# Fitting an antibody Fv to a DUF2171 domain-containing protein

This site on a DUF2171 domain-containing protein poses a problem of mixed chemistry. Glutamines, serines, histidines and acidic residues lie among leucine, proline and tyrosine, spread over helices, strands and loops. A binder has to cover the nonpolar surfaces while finding partners for the polar groups it takes out of water. All structures and outcomes here come from a computational model, not from laboratory measurement.

Target: MTMQSQIKPGMPVKCANGMDHGQVDSVDGEYIKLTNDDSGQAHWLPLSAVDHVDEHVHLNLNHEQVHQQWLSQDPHPQHRP

Starting Fv: VH: EVKLHQSGAELVNPGASVKISCKAPGYDITTFNIEWVKQRPGHGLEWIGEIDPGYGYINYNEKFKDKATFTADTSSNTAYMQLSSLTSDDSAVYYCAKDAFYYWGQGTTVTVSS VL: DIELTQSPSSMYASLGERVTITCKASQDISKYLNWFQQKPGKSPKTLIYHASYLKDGVPSRFSGSGSGQDYSLIISSLEFEDMGIYYCLQHKSSPWTFGGGTKLELK

Structure prediction before any mutation:
């Protein structure tokens, strides 16, 4: 079972020092998309930022690094089959 | 495409201060961090520091901590960098960038006269 | 501070040629490396995010690879508009640092 296949929409996301960073919205093989429950604001991190998965998605970035590294815009805004 | 808009070129006297603005029209600056970069001919690119107005953090490169001051006005979606006590070494093009340098502003040229 | 060493510092290449530019970090940066292109009088333009992720709208002749300390930018078939200066940046460990640049000129 791949790490990506363990990541499900709605799962809570935590940084390396245990702080919450929203929930999983989707994963596309390059990025994990996170959303904030209250605002619906999305952010994107490289999938390699995921350290491991249990009942949460655990990032290998600390709280500050998450804010320093995530994108606030969809890096792939267009989909075509 | 996302575009960062910076204020125009500045010609200033030694010892003065200058304040450079950076806007992201259509985007809420509380949702991303803003990076500041200096470029001089022959000195390449230097990271000055960053501000995340929504998260509330400011990080300065130690080399610039006594030179640069970052602020943001969330009501106008504008980030600012003030450079103080200007010398000829501060003559450069200054860039803002967002989202870990994924998007760049057009640059602001500062020329410190003698 | 993490030092990035780009090679070569400058080069000439012919249209259609495969071009490789390298960036070596002084320590592991875990693919937190971006590539930029800068043309005279213009701001840097992001080509590659996270070592190998092509930014949307960047031509597919550009690609990036690497891990750990060793990274490469590849242009599979050089075009006239690819002339300029290429920079790498690490954003693994603060302070963020840039490579010294690689000037690419038409032969």
């Amino acid at each position: 079972m791949t790490m990506q296949s363990q990541i499900k929409p709605g799962m809570p996301v935590k940084c390396a020092n245990g702080m919450d960073h929203g929930q999983v919205d989707s994963v596309d093989g390059e990025y994990i998309k996170l959303t904030n429950d209250d605002s619906g604001q999305a952010h994107w991190l490289p999938l390699s930022a995921v350290d491991h998965v249990d009942e949460h998605v655990h990032l290998n970035l600390n709280h500050e690094q998450v804010h320093q590294q995530w994108l606030s815009q969809d890096p792939h805004p267009q989909h075509r089959p | 495409e996302v575009k960062l808009h910076q204020s125009g070129a500045e010609l200033v006297n030694p010892g003065a201060s200058v304040k450079i603005s950076c806007k992201a029209p259509g985007y809420d600056i509380t949702t991303f961090n803003i990076e500041w970069v200096k470029q001089r001919p022959g000195h390449g690119l230097e990271w000055i520091g960053e501000i995340d107005p929504g998260y509330g953090y400011i990080n300065y490169n130690e080399k610039f901590k006594d030179k640069a001051t970052f602020t943001a006005d969330t009501s106008s979606n504008t980030a600012y960098m003030q450079l103080s006590s200007l010398t000829s070494d501060d003559s450069a093009v200054y860039y803002c960038a967002k989202d870990a340098f994924y998007y760049w502003g057009q640059g602001t040229t500062v020329t410190v006269s003698s | 501070d993490i030092e990035l060493t780009q090679s070569p510092s400058s080069m000439y290449a012919s249209l259609g040629e495969r071009v490789t530019i390298t960036c070596k970090a002084s320590q592991d940066i875990s693919k937190y490396l971006n590539w930029f292109q800068q043309k005279p009088g213009k701001s840097p333009k992001t080509l590659i995010y996270h070592a190998s992720y092509l930014k949307d709208g960047v031509p597919s002749r550009f690609s990036g690879s690497g891990s750990g300390q060793d990274y490469s930018l590849i242009i599979s078939s050089l075009e006239f508009e690819d002339m300029g200066i290429y920079y790498c940046l690490q954003h693994k460990s603060s302070p963020w640092t840039f490579g010294g640049g690689t000037k690419l000129e038409l032969k």

Numbering runs sequentially along each chain and follows no antibody scheme. Binder residues carry the prefix VH or VL, and unprefixed residues belong to the target.

At the start, VH CDR-H3 meets the target loop from L71 to Q73, while CDR-H2 meets the helix bearing H63, H67 and Q68. VL reaches Q68, Q69 and a patch formed by E30, Y31 and P46. Each mutant is compared with the reference, meaning the best design so far.

1. VH Y57V, in CDR-H2, gives a predicted loss against the starting design. The tyrosine has no stable contact with the target, and the valine only grazes E64. These contacts do not explain the loss, although the large ring may help support its own loop.

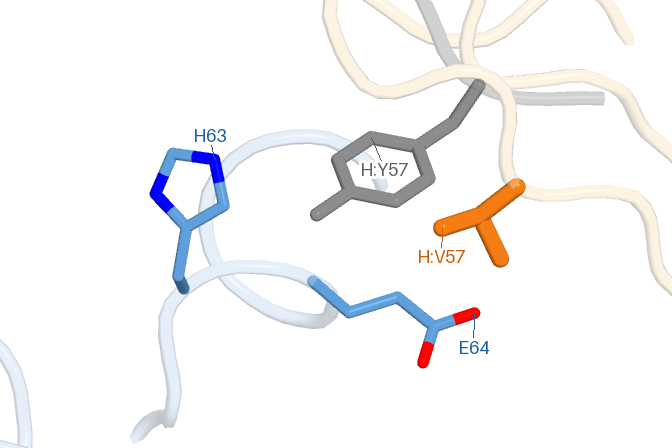
VH Y57V near target H63 and E64, with the old side chain in gray, the new one in orange and target residues in blue. In every panel, a dashed line is a polar contact in that particular model; the text counts only contacts that most of the models share.

2. VH Y55H, also in CDR-H2, makes the design far less likely to bind, by the model. The tyrosine lies against H63 and H67 and hydrogen-bonds to H63. With histidine, the model finds no reliable placement for the binder. A smaller, more polar ring may cover this helix face too poorly.

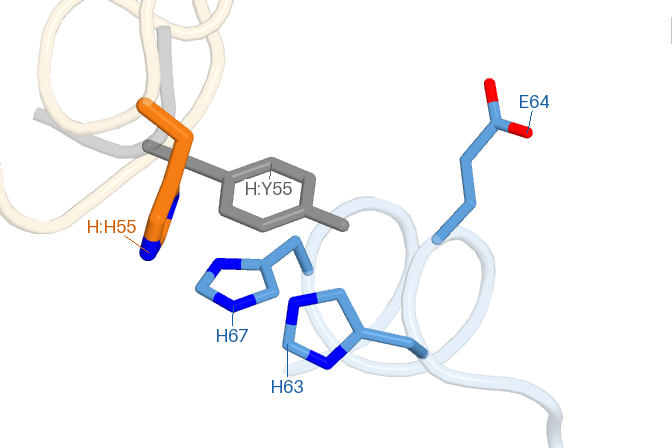
VH Y55H laid onto the reference pose, beside target H63, E64 and H67.

3. With VH Y57R, predicted affinity is lower. Unlike the tyrosine, arginine engages E64, packing against it and forming a salt bridge. Elsewhere, VH T31 leaves Q41 and H43 for W70, VH Y27 moves from Q73 to S72, and VH N33 meets H67. That rearrangement may be costly, but since valine also loses here, removing the tyrosine could be the common cause.

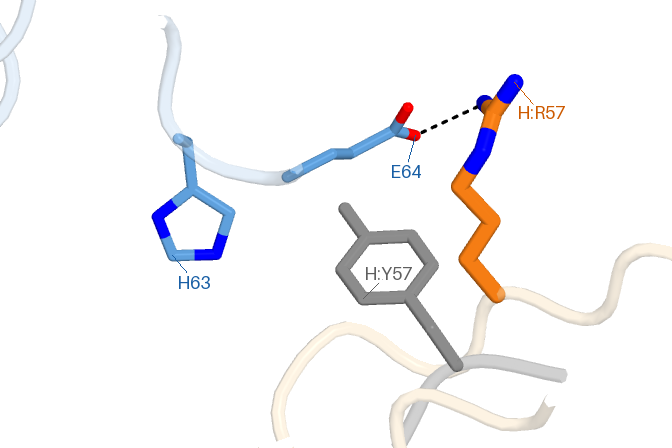
VH Y57R with target H63 and E64.

4. VH D99E, in CDR-H3, brings a large predicted loss. The aspartate rests against L71 and S72 and hydrogen-bonds to both the backbone and side chain of S72. Glutamate keeps the charge, yet yields no dependable complex. Its extra methylene plausibly carries the carboxylate beyond the position those bonds require.

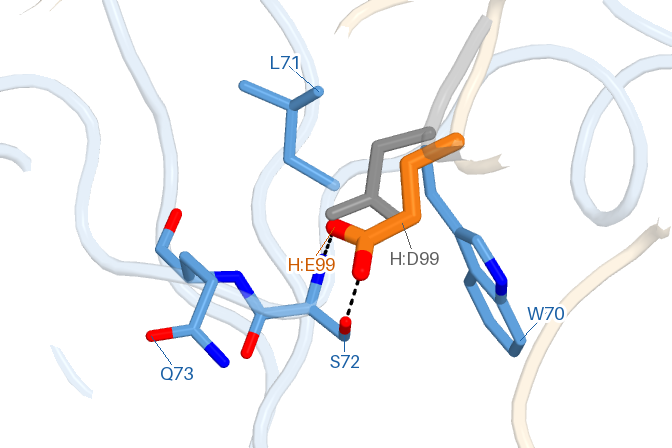
VH D99E beside target W70, L71, S72 and Q73.

5. VL D56G, in CDR-L2, gives a predicted gain. The aspartate sits against P77, whereas glycine only brushes P75. VH F32 also loosens its contact with S72, and VH Y55 loses its hydrogen bond to H63, so the contacts do not account for the gain. Removing an unpaired charge or freeing the backbone might. This mutant becomes the reference.

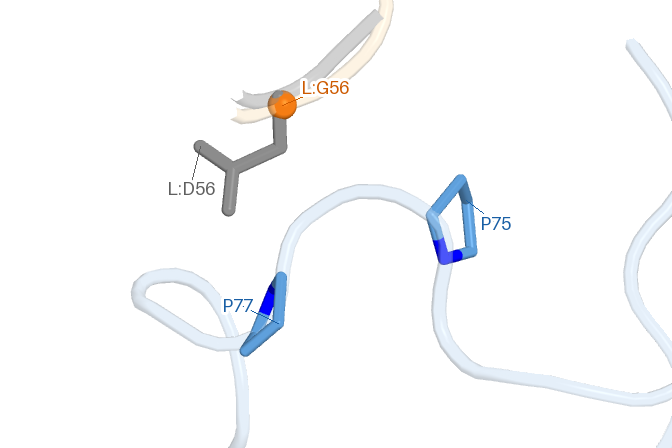
VL D56G near target P75 and P77.

6. VL H91N, in CDR-L3, lowers predicted affinity. In the reference, histidine packs against Q69 and hydrogen-bonds to it through both its own backbone and its side chain. Asparagine keeps only the backbone bond, which suggests that the ring supplies useful reach and surface.

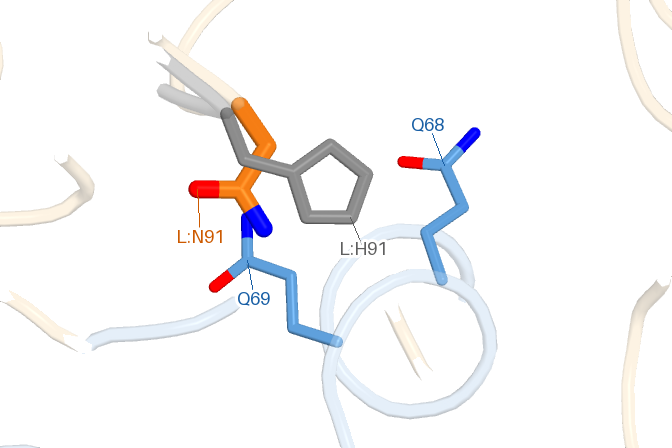
VL H91N with target Q68 and Q69.

7. VH F32N, in CDR-H1, leaves the design much less likely to bind, by the model. The phenylalanine only skims S72 in the reference, yet the asparagine mutant cannot be placed with confidence. So light a contact hardly explains this. The ring may instead help hold the binder's loops in shape.

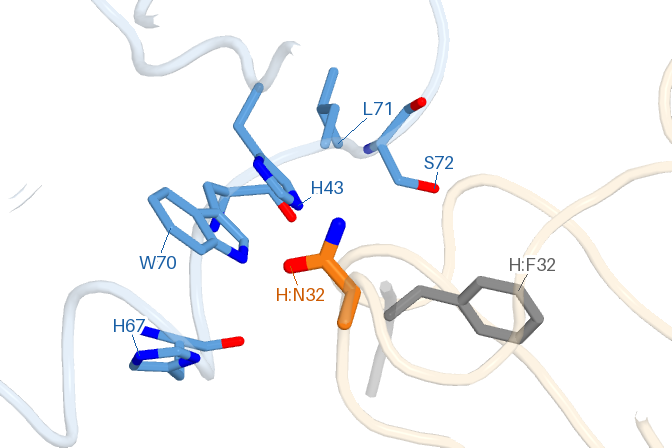
VH F32N laid onto the reference pose, with target H43, H67, W70, L71 and S72.

8. For VH A100I, in CDR-H3, the predicted loss is large. Alanine fits against Q69, while isoleucine leaves the binding arrangement uncertain. The likely reading is that this space accepts a methyl group but not a bulky, branched side chain. Added hydrophobic surface helps only where there is room for it.

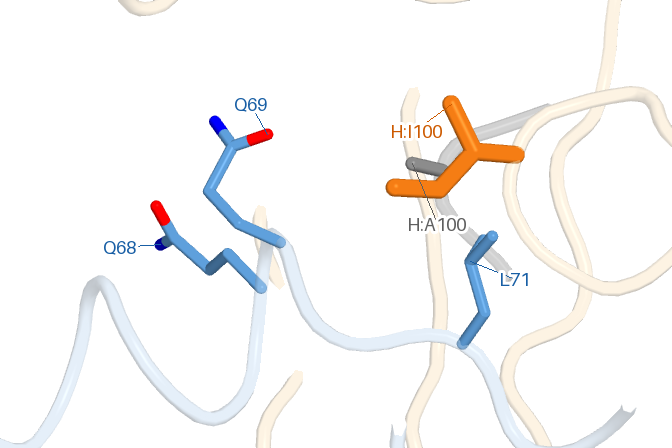
VH A100I beside target Q68, Q69 and L71.

9. VH D99N sends predicted affinity far lower. Asparagine is nearly the size of the aspartate that holds L71 and S72, but it is neutral and exchanges an accepting oxygen for a donating NH2 group. No convincing complex emerges. Taken with the glutamate mutant, this suggests that the position needs both the charge and the short reach.

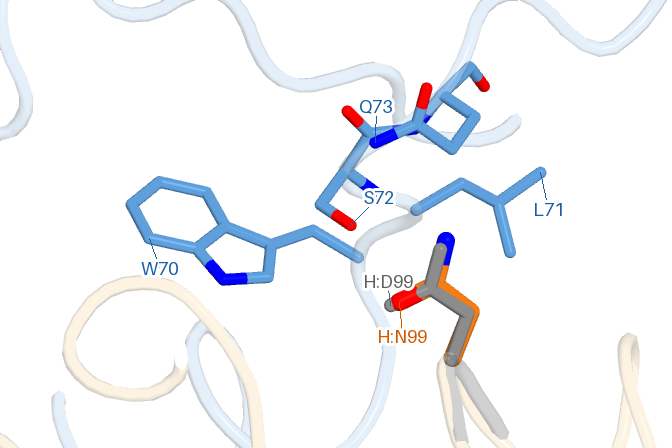
VH D99N laid onto the reference pose, beside target W70 through Q73.

10. VH T31V, in CDR-H1, produces a large predicted loss. Both residues lie against Q41 and hydrogen-bond through their backbone to H43, so the contacts offer no explanation. Valine has a methyl where threonine has a hydroxyl, and that hydroxyl may matter for solvation or loop shape in these polar surroundings.

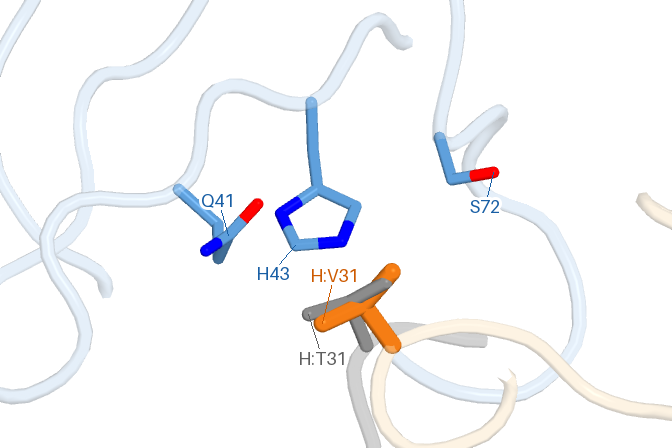
VH T31V with target Q41, H43 and S72.

11. With VH Y102L, in CDR-H3, the design is less likely to bind, by the model. Leucine preserves the contact with L71, but VL Y49 gives up P46, Q69 and L71 and meets P75 instead. VH F32 regains its packing against S72 and VH Y55 its bond to H63, without making up the difference. The tyrosine ring may help position residues across the junction of VH and VL.

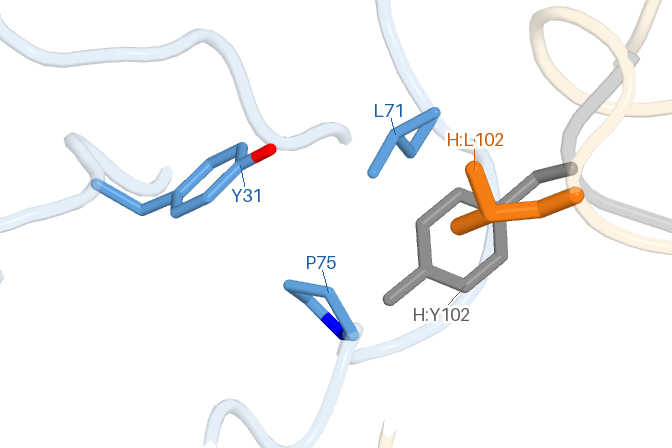
VH Y102L near target Y31, L71 and P75.

12. VL Y53F, in CDR-L2, raises predicted affinity. Phenylalanine still covers E30, Y31 and P46, although the hydrogen bond to the E30 backbone disappears and VL Y32 loses contact with L61. The ring appears to be the useful part, and the hydroxyl's bond may not repay the cost of leaving water. This replacement joins VL D56G in the reference.

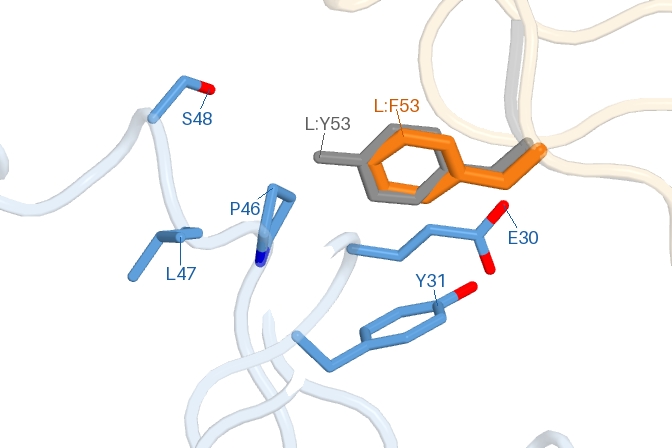
VL Y53F with target E30, Y31, P46, L47 and S48.

13. VH N33R, in CDR-H1, results in a large predicted loss. Asparagine only grazes H67 and Q68. Arginine packs along H67 to Q69 and hydrogen-bonds to the backbones of H67, Q68 and W70, while VH K98 gains a bond to Q73. However, VH E50 loses its bond to Q68, VH Y55 leaves E64, and VL Y49 leaves P46. Accommodating a bulky cation probably costs more than its new contacts return.

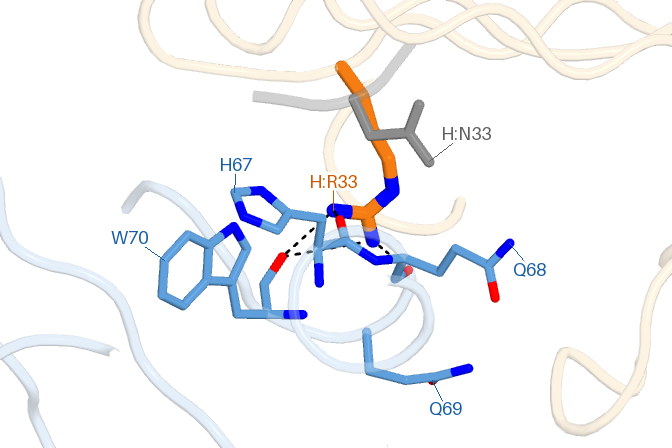
VH N33R beside target H67, Q68, Q69 and W70.

14. With VL Y32Q, in CDR-L1, predicted affinity is far lower. Tyrosine's packing against Q69 gives way to a hydrogen bond from glutamine. Meanwhile, VL H91 loses its side-chain bond to Q69 and VH Y55 loses contact with E64. Although Q69 is polar, it seems better served here by a broad ring than by another amide.

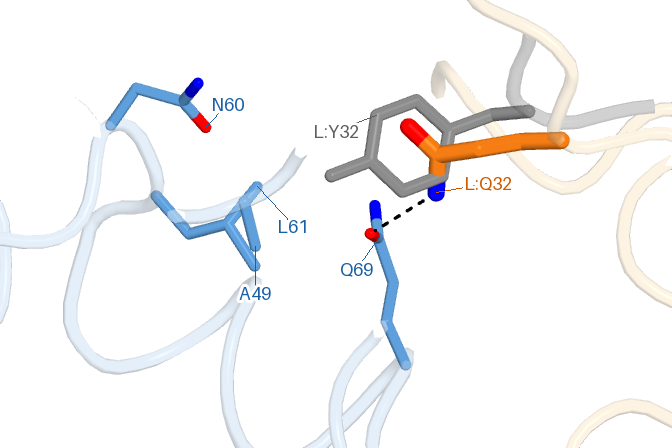
VL Y32Q with target A49, N60, L61 and Q69.

15. VH Y55H, now made in the updated reference, again gives a large predicted loss. Here the tyrosine lies across H63, E64 and H67 without a hydrogen bond, and histidine once more leaves the model unsure of the complex. This points to the tyrosine's coverage of the helix, more than its earlier bond to H63, as the important feature.

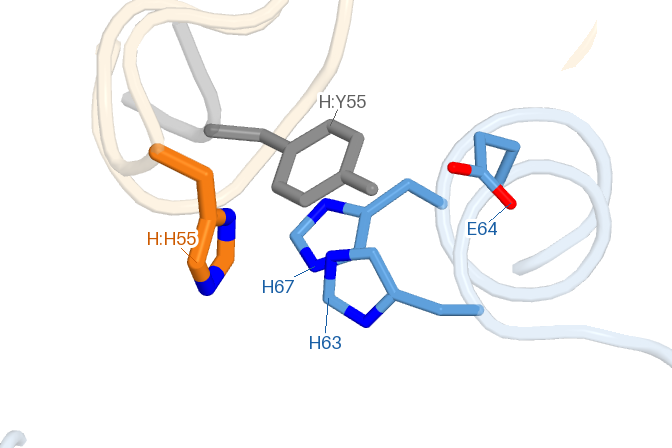
VH Y55H beside target H63, E64 and H67.

16. VL Y49H, in the framework next to CDR-L2, makes the design more likely to bind, by the model. Tyrosine contacts Y31, P46 and L71 and hydrogen-bonds to the Q69 backbone. Histidine gives up P46 and Q69, stays against Y31 and L71, and adds a hydrogen bond to Y31. A compact ring with a well-placed nitrogen may suit this spot better. The replacement is carried into the reference.

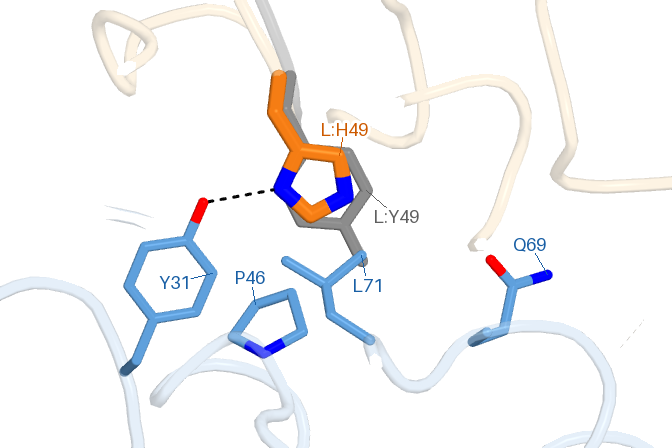
VL Y49H with target Y31, P46, Q69 and L71.

17. VL F53D leads to a predicted loss. Phenylalanine covers E30, Y31 and P46, whereas aspartate contacts and hydrogen-bonds to Y31 and H76, with its negative charge close to E30. VH Y27 gains a bond to Q73, and VH N33 and VH E50 gain packing against the helix. Charge repulsion and the missing ring probably outweigh these additions.

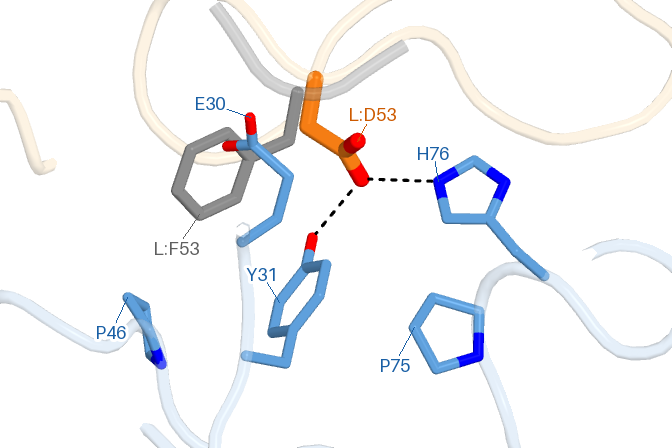
VL F53D near target E30, Y31, P46, P75 and H76.

18. VH N33T leaves predicted affinity essentially unchanged. Threonine hydrogen-bonds to the H67 backbone, where asparagine only brushes H67 and Q68. At the same time, the acidic VH E50 comes close to E64, which may cancel any benefit. The reference keeps its asparagine.

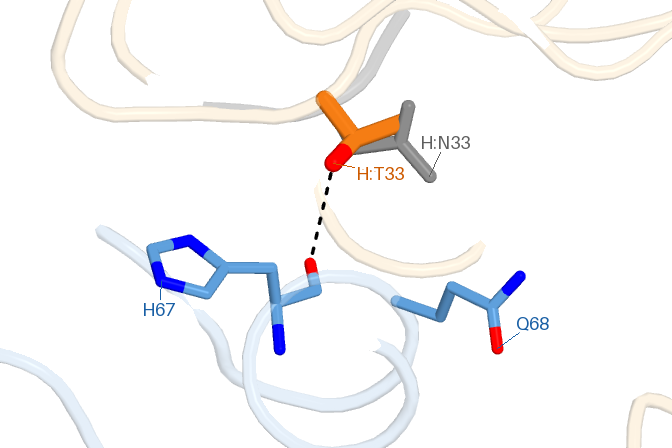
VH N33T with target H67 and Q68.

The best design overall carries VL D56G, VL Y53F and VL Y49H, with VH unchanged. Its predicted affinity is far higher than that of the starting Fv, and its interface is modelled with confidence.

Final Fv: VH: EVKLHQSGAELVNPGASVKISCKAPGYDITTFNIEWVKQRPGHGLEWIGEIDPGYGYINYNEKFKDKATFTADTSSNTAYMQLSSLTSDDSAVYYCAKDAFYYWGQGTTVTVSS VL: DIELTQSPSSMYASLGERVTITCKASQDISKYLNWFQQKPGKSPKTLIHHASFLKGGVPSRFSGSGSGQDYSLIISSLEFEDMGIYYCLQHKSSPWTFGGGTKLELK

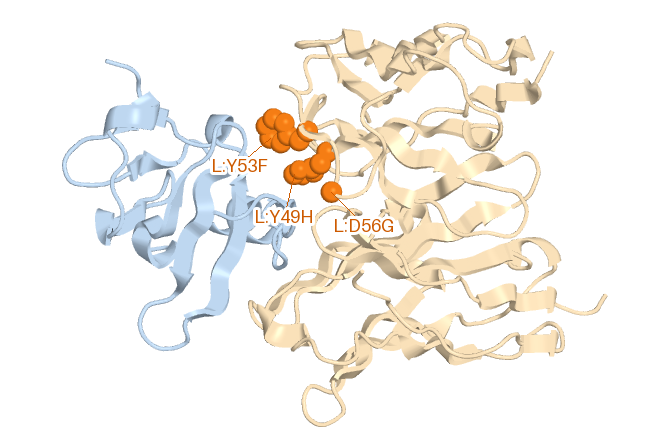
The whole final complex, with the target in pale blue, the binder in pale orange and the side chains that differ from the start as orange spheres.

On the target loop, the predictions favor a short, negatively charged side chain at VH D99 to hold S72, and a tyrosine at VH 102 against L71. Along the helix, they favor broad rings at VH Y55 and VL Y32, a hydrogen-bonding histidine at VL 91, and a small residue at VH A100. VH T31, VH F32 and VH Y57 are also best kept, for reasons their contacts leave unclear. Other contacts, including VH E50 with Q68, VH K98 with S72 and VL H50 with S48, appear in the final model but are not tested by replacement.

Around E30, Y31 and P46, the predictions favor phenylalanine at VL 53 and a histidine at VL 49 that can bond to Y31, with glycine preferred to aspartate at VL 56 near P75. They disfavor an acid beside E30, extra bulk at VH 33 or VH 100, and trading a well-packed ring for a nonaromatic polar side chain, even one that makes new hydrogen bonds.